A binder for this site on a bacterial Rrf2 family transcriptional regulator has to cover a surface that is largely polar. One target helix displays glutamates, lysine and arginines close together, while the neighboring loops expose backbone groups. Burying such groups strips them of water, a cost that has to be repaid by contacts of suitable shape and charge.

Target sequence: MQLLASEEYGLRCLLRVASAPDAAPIAISAIARAEGLSPEYTAKLMRELRLGGLVASVRGAEGGYRLARPAREISVWSALRVLGGEFFPERFCACHGGQREHCVRASDCSIRALWRTLERALQATLERISLEDLRRDERAMRAWLDPITLLPTETQLEAR

Starting design, a 63-residue minibinder: REKPENLMFYAQPDQLDEADAVFDEFDAKNPELVARMKQDEDHDEFSKALYQFFSEKYKELFA

In silico complex, binder last:
């Protein structure tokens, strides 16, 4: 499984907004500098986040953005959906016919059933994780995720 | 409001409809570039193209 770069960068921009001192609005130029992105691409990502209702533009001389809702009310799933993240897009099968105009399995496909099941599992997990939860450092986040998601630890997986 | 970057980077809440229209047109006219940028390809090319597009539209709006 691979995230798009735009999903990764968009979530980093959103987390930067959430981490602004005293919840102060933060300008596109500051976000871009902090995350190592061009101002132009940052502007495009911030627009997507605004259109998705995750950030709001704040009136002021330099412009700026704040979260539209408290960080604990913004799930990682909802953020990825705003950034265009579809694990299994509705049009996926129509775009993957190979040498055929349409996929030969379109009417009855066990593989499609697998992907949709994995999508539901991913959604269920990511809906339990908020933007506020992402403010942990990496070690604390991993320790928090293991029991909250009921996933095997790295040690348990390696023993298999 | 004196330069394209004012609409692109610093749009006030009452300018967002104008900015959004330009972003929408850019995406519609540059789907391959947008797709490549989503894969983190050609960051500089994307940035240059988007800035140039805003610059041209800004001149049309305020000419």
């Amino acid at each position: 499984m691979q995230l798009l770069a735009s999903e990764e960068y968009g979530l980093r921009c959103l987390l930067r907004v959430a981490s602004a001192p005293d919840a102060a609005p933060i300008a596109i130029s500051a976000i871009a500098r902090a995350e190592g992105l061009s101002p132009e691409y940052t502007a495009k990502l911030m627009r997507e986040l605004r259109l998705g209702g995750l950030v709001a533009s704040v009136r002021g001389a330099e412009g700026g953005y704040r979260l539209a809702r408290p960080a604990r009310e913004i799930s990682v799933w909802s953020a990825l959906r705003v950034l265009g993240g579809e694990f299994f897009p509705e049009r996926f099968c129509a775009c993957h016919g190979g040498q055929r105009e349409h996929c030969v399995r379109a009417s009855d496909c066990s593989i499609r059933a697998l992907w949709r099941t994995l999508e539901r599992a991913l959604q269920a997990t990511l809906e339990r994780i908020s933007l506020e939860d992402l403010r942990r450092d990496e070690r604390a986040m991993r320790a928090w995720l293991d029991p909250i998601t009921l996933l095997p630890t790295e040690t348990q997986l390696e023993a298999r | 409001r004196e330069k394209p970057e004012n609409l692109m980077f610093y749009a006030q809440p009452d300018q967002l409809d104008e900015a959004d229209a330009v972003f929408d047109e850019f995406d519609a006219k540059n789907p391959e570039l947008v797709a490549r940028m989503k894969q983190d390809e050609d960051h500089d090319e994307f940035s240059k193209a988007l800035y140039q597009f805003f610059s041209e539209k800004y001149k049309e709006l305020f000419a």

All structures and binding effects here are computed rather than measured, and may be mistaken. At the start, binder helix 1 lies near target P39 and E40, helix 2 runs past target K44, R47, R50 and R59, helix 3 reaches target A5 and S6, and helix 4 covers target E40 and Y41. Each variant mutates the current lead, initially the starting design.

F23Y/E41P in the binder is expected to raise affinity for the target. In helix 2, Y23 keeps the old ring's contact with target K44 and R47 but leaves A43. Binder loop position 41, where glutamate had no steady partner, now sets a proline against target A5, Y9 and Y41. Proline may also stiffen the loop, though the two mutations cannot be credited separately. This variant becomes the current lead.

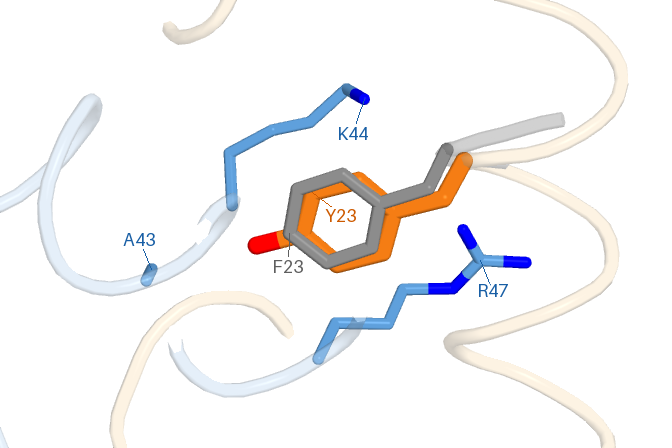
F23Y, with the old side chain in gray, the new one in orange, and target A43, K44 and R47 in blue. These views use one predicted model apiece and draw its polar contacts as dashes; the text goes by what most predictions agree on, which may be fewer bonds.

There is reason to expect that F9V/Y23L makes binding to the target much weaker. In helix 1, V9 retains target I28 and P39 but no longer reaches E40 or A43, while L23 keeps target R47 and loses K44. Aromatic rings probably cover the hydrocarbon stems of these charged residues better than smaller side chains do. Neither mutation is kept.

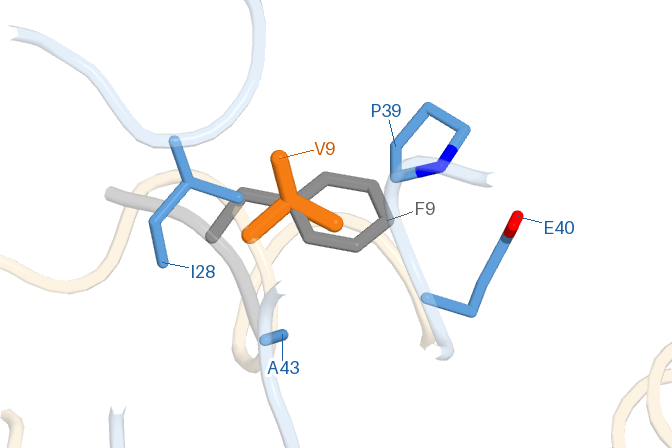
F9V beside target I28, P39, E40 and A43.

Upon M8L/A11P/K38R, the complex with the target is predicted to form more readily. In helix 3, R38 preserves lysine's backbone hydrogen bonds with target A5 and S6, and adds a hydrogen bond to the backbone of target L83 and a salt bridge with E48. Binder L8 trades methionine's contact with target E40 for a light brush against I28, E40 and A43, and loop residue P11 only skims target S57 and Y65. Arginine's broad hydrogen-bonding head is a plausible contributor, but is not tested alone. All three mutations enter the current lead.

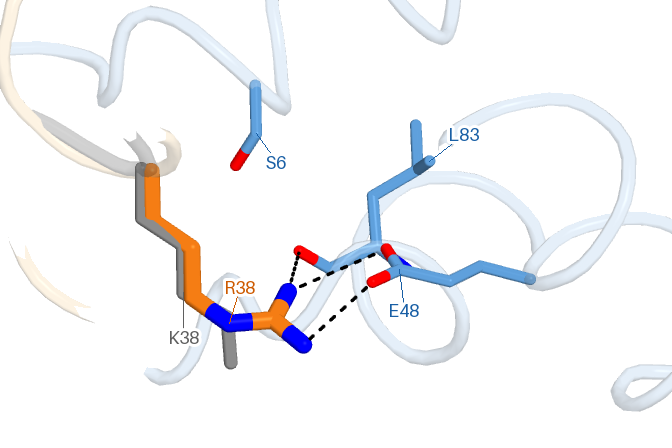
K38R with target S6, E48 and L83.

All told, the S47L variant is predicted to bind the target far more weakly. The helix 4 serine hydrogen-bonds to target S38 and rests against E40, whereas leucine merely leans on S38. The position seems to need a small polar group that fits close to the target, so S47 stays.

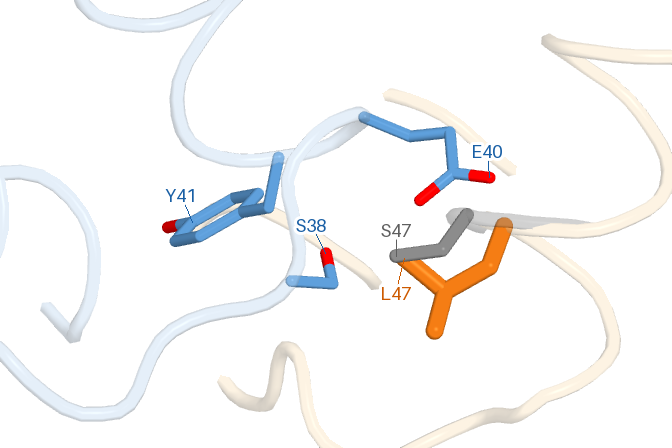
S47L among target S38, E40 and Y41.

N6E in the binder is expected to increase affinity for the target. Neither asparagine nor glutamate at this helix 1 position has a steady target partner, so the contacts do not explain the gain. An effect on helix stability or overall charge is conceivable. E6 joins the current lead.

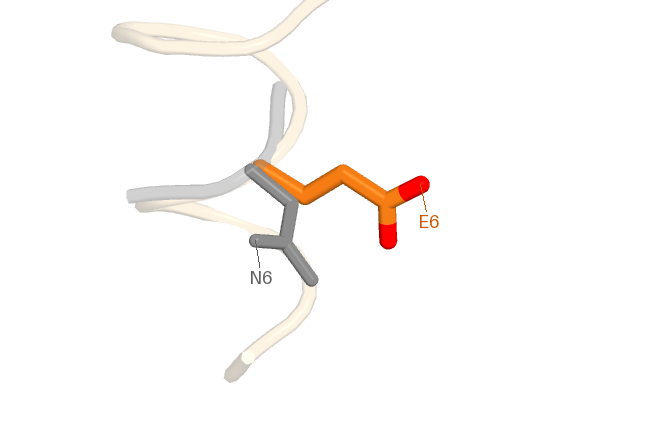
N6E, with no target residue close enough to be drawn.

There is reason to expect that R38N/D40T/Y51W weakens binding greatly. N38 keeps the backbone pairing with target A5 and S6 but loses the bond to L83, presumably for lack of reach. Binder loop residue 40 gives up a marginal contact with target A5, and in helix 4, W51 only grazes target E40, against which tyrosine sat firmly. The current lead stands.

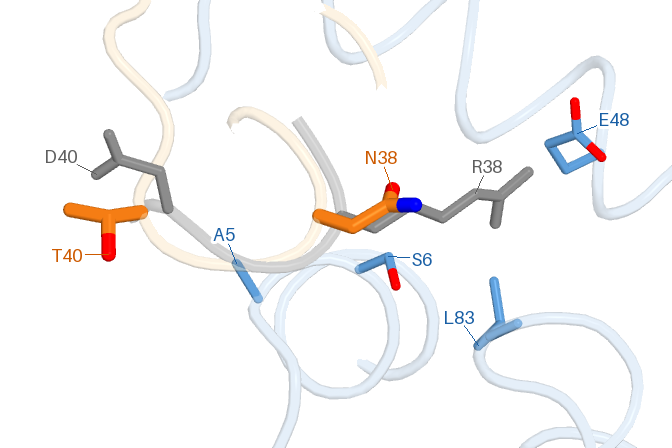
R38N and D40T near target A5, S6, E48 and L83.

With L8M/H43N, the modelled complex forms less readily. M8 regains its contact with target E40, but loop residue N43 loses histidine's packing against target L37 and Y41 and its hydrogen bond to the S38 backbone. The loss of a ring that both packs and bonds may outweigh the regained contact. The variant is set aside.

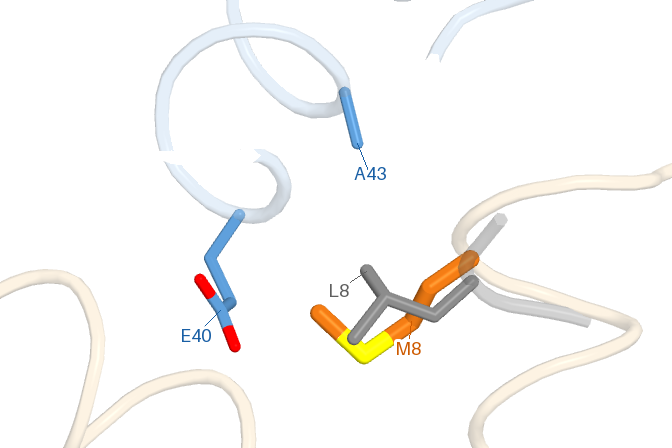
L8M next to target E40 and A43.

Overall, the L8F/Y10L variant is computed to bind the target much more weakly. F8 lacks even the light contacts of leucine, so its added bulk buys no steady interface. In the adjoining binder loop, position 10 shifts from target E62 to G64 and Y65, and binder L16 loses target S57. Either mutation could be responsible, and neither is retained.

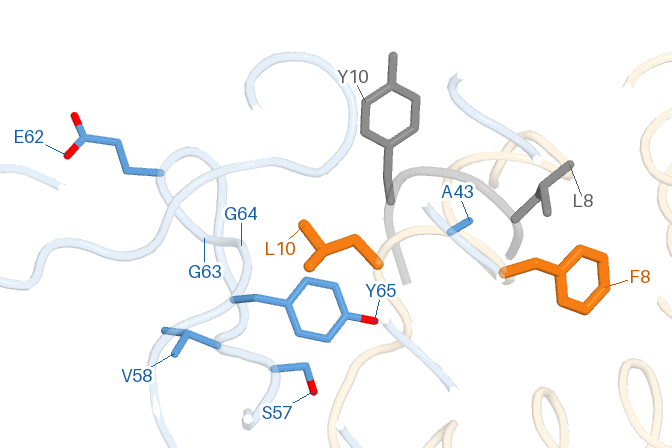
Y10L and L8F with nearby target residues including A43, E62, G64 and Y65.

Y10F/D27G in the binder is expected to lower affinity sharply. F10 still lies against target E62, as tyrosine did, but G27 forfeits the aspartate's salt bridges with target K44 and R47. Glycine may also loosen helix 2. That makes D27G the likelier cause, although the missing tyrosine hydroxyl could contribute. The current lead is unchanged.

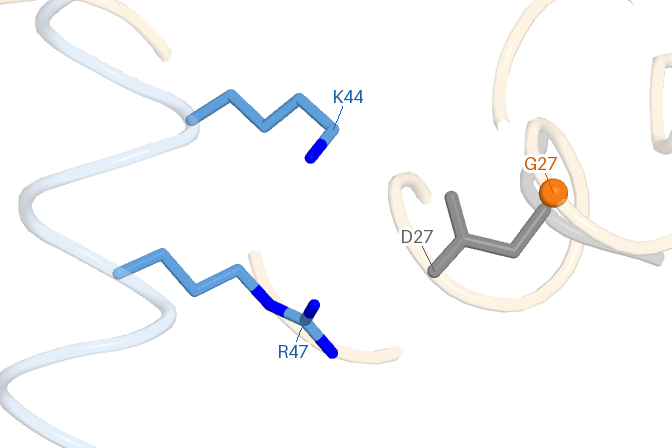
D27G opposite target K44 and R47.

There is reason to expect that P13M/L50R makes binding far weaker. The variant cannot be placed reliably on the target, so its new contacts are unknown. In the current lead, P13 at the start of helix 2 nestles against target S57, V58 and R59, and L50 in helix 4 meets target E40. Long, flexible replacements may fit poorly there, even with arginine offering a charge opposite to glutamate's. Both mutations are dropped.

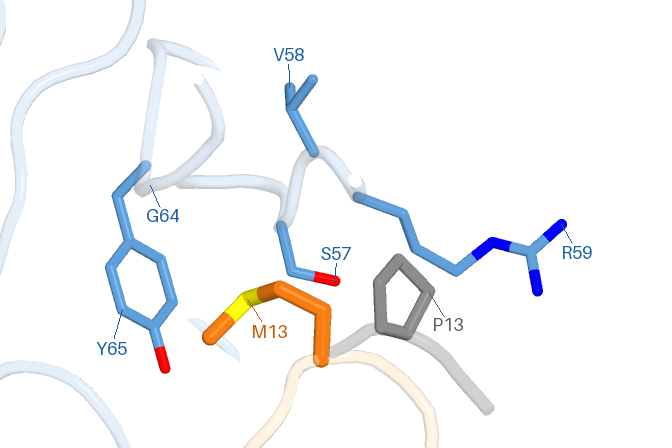
P13M with target S57, V58, R59, G64 and Y65.

Upon D40Y/F46H, the complex is predicted to form much less readily. Y40 finds no steady partner where aspartate grazed target A5. In helix 4, H46 touches target Y41 and K44 just as phenylalanine did, while binder D27 loses its bridge to target R47 and binder M37 loses target K44. A smaller, more polar ring may fill this spot less well, but the local contacts leave the cause open. The current lead holds.

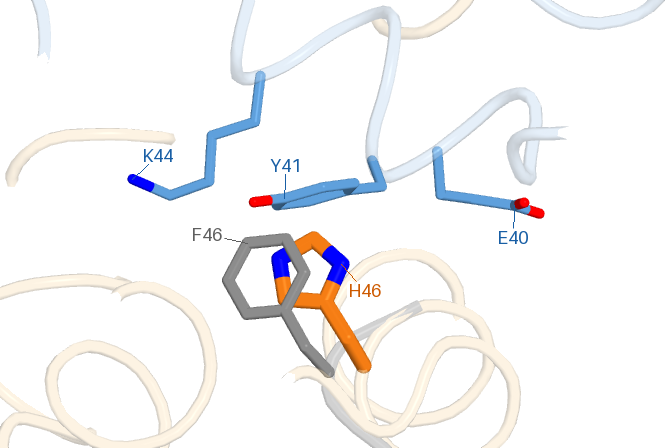
F46H beside target E40, Y41 and K44.

All told, the D14W/L16I/L50M variant is expected to bind far more weakly. In helix 2, W14 loses the salt bridge with target R59, and I16 keeps only a faint contact with target R50, where leucine covered R50 and S57. M50 moves from target E40 to K44. Binder Y10, Q12 and P13 also lose contacts, suggesting that this whole end of the interface is disturbed. Nothing is carried forward.

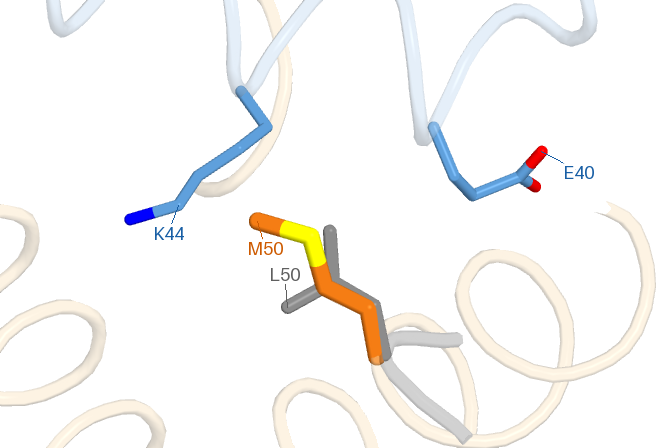
L50M with target E40 and K44.

L8V in the binder is expected to reduce affinity greatly. Leucine lightly touches target I28, E40 and A43, and valine does the same except at E40. So small a contact change does not account for the outcome. Valine's branching near the backbone, which suits helices poorly, might unsettle helix 1. L8 stays.

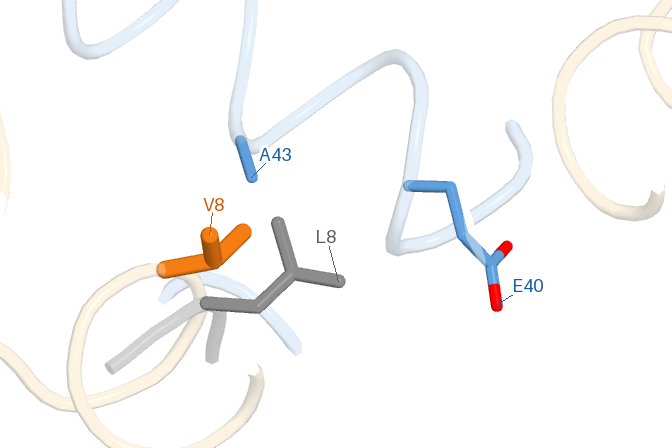
L8V near target E40 and A43.

There is reason to expect that Y23F/R38K/Q39I makes binding weaker. F23 recovers target A43, and I39 in helix 3 forms a backbone hydrogen bond with target A5, which glutamine only brushed. However, K38 loses the bond to target L83, and binder H43 loses its hold on target L37 and S38. The result fits a preference for Y23 or R38 without isolating either, and the current lead keeps both, along with Q39.

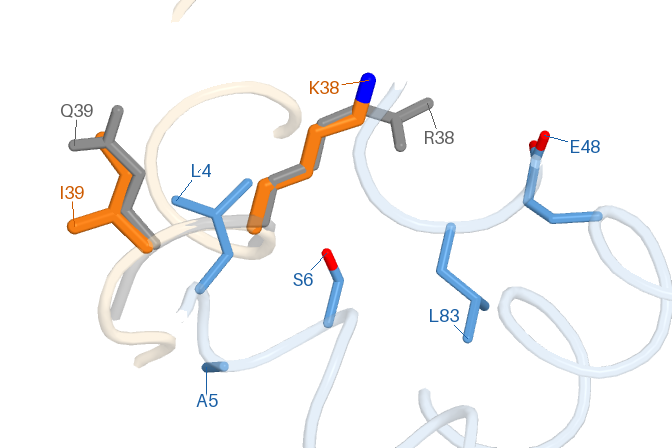
R38K and Q39I with target L4, A5, S6, E48 and L83.

With P11L/D24Y/H43S, the modelled complex forms far less readily. L11 settles against target I28, which proline only skimmed. Y24 in helix 2 exchanges a salt bridge with target R47 for glancing contact with R47 and L51, and S43 loses all of histidine's contacts. The added nonpolar packing apparently cannot pay for these losses, so the variant is discarded.

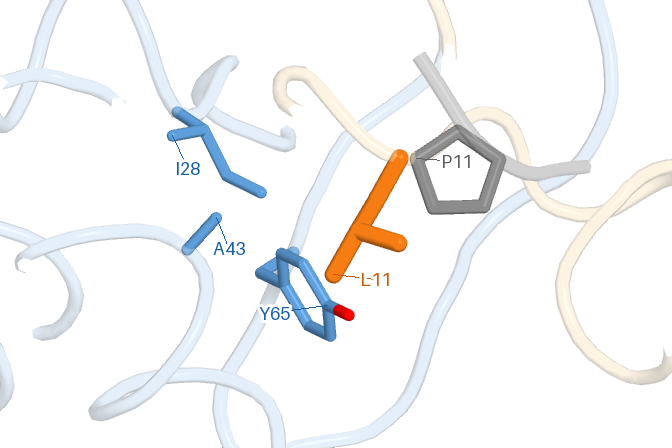
P11L near target I28, A43 and Y65.

Taken as a whole, the P13H/D20V/D27N variant is predicted to bind much more weakly. No dependable bound arrangement emerges. The mutations remove the proline that lies on target S57 to R59, along with the helix 2 carboxylates at 20 and 27 that pair with target K44, R47 and R50. Both variants that replace P13 lack a reliable placement, which hints at a positioning role, though each carries other mutations. The current lead remains.

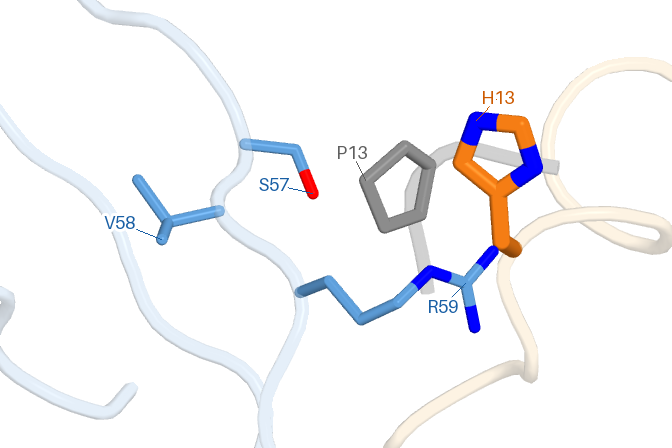
P13H, with the variant laid onto the earlier design's pose, beside target S57, V58 and R59.

F9H/Y10S/Q12S in the binder is expected to lower affinity. H9 stays on target P39 and swaps packing against E40 for a hydrogen bond. S10 loses target E62, and S12 only grazes target S57, giving up glutamine's bond to the G60 backbone. The serines are probably too short to reach this target loop. None of these mutations is adopted.

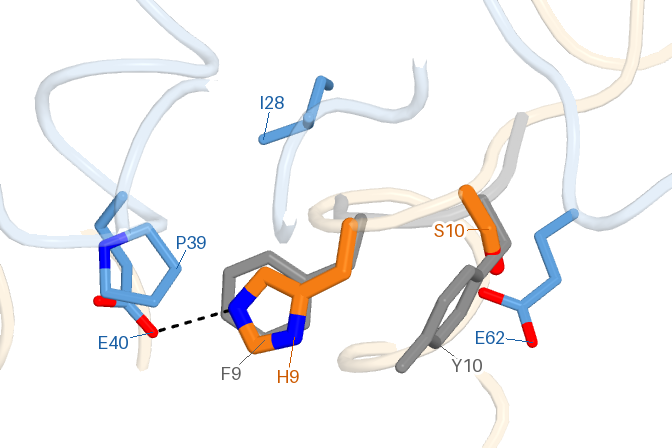
F9H and Y10S with target I28, P39, E40 and E62.

There is reason to expect that D20Q makes binding much weaker. Glutamine still hydrogen-bonds to target R47 and R50 and even adds contact with L51, but aspartate formed salt bridges with those arginines. Since this mutation stands alone, it suggests that neutral hydrogen bonds cannot replace the negative charge here. D20 stays.

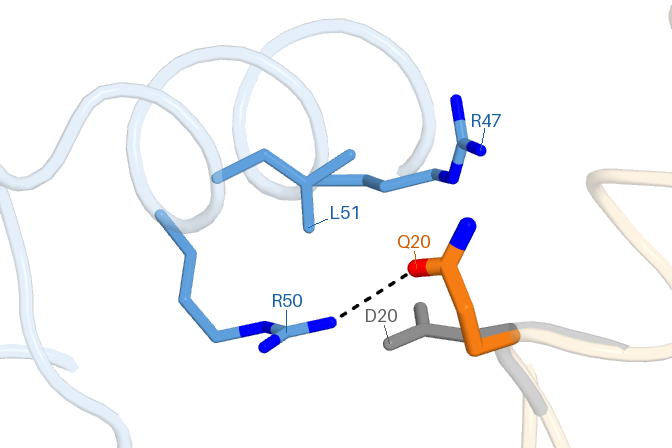
D20Q facing target R47, R50 and L51.

The best design overall carries N6E/M8L/A11P/F23Y/K38R/E41P and is predicted, with a confidently modelled interface, to bind far more strongly than the starting design.

Final sequence: REKPEELLFYPQPDQLDEADAVYDEFDAKNPELVARMRQDPDHDEFSKALYQFFSEKYKELFA

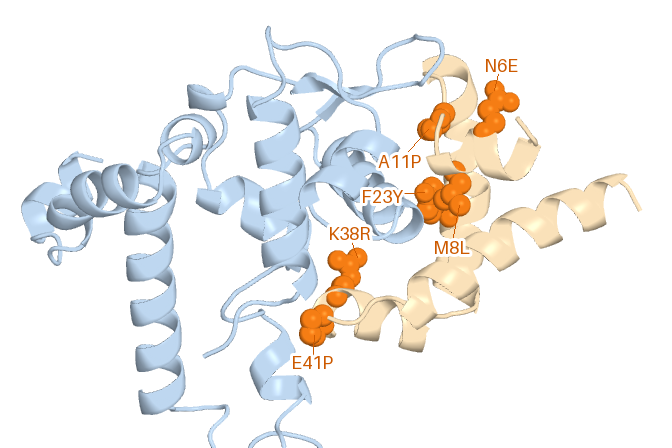
The whole final complex, with the target in pale blue, the binder in pale orange and the side chains that differ from the start as orange spheres.

For this target, the predictions favor an acidic face on binder helix 2, with D14, D20, D24 and D27 opposite the basic stretch of target K44, R47, R50 and R59. The case for charge is clearest at D20, since the others change only alongside further mutations. They also favor a small hydrogen-bonding side chain at binder position 47, next to target S38, and leucine over valine at position 8. Glutamate is preferred to asparagine at binder position 6, for reasons the contacts do not reveal.

Combined mutations give less direct support to the rest of the interface. Binder aromatics F9, Y10, Y23, F46 and Y51 lie along charged target side chains, as do L16 and L50. Binder Q12, R38 and H43 have the reach to hydrogen-bond to the target backbone, and prolines at 11, 13 and 41 may hold the binder's turns in shape. The predictions argue against neutralizing the acidic face, crowding position 47, shrinking the aromatic rings or shortening the side chains that reach the target backbone, even when the replacement picks up a new contact.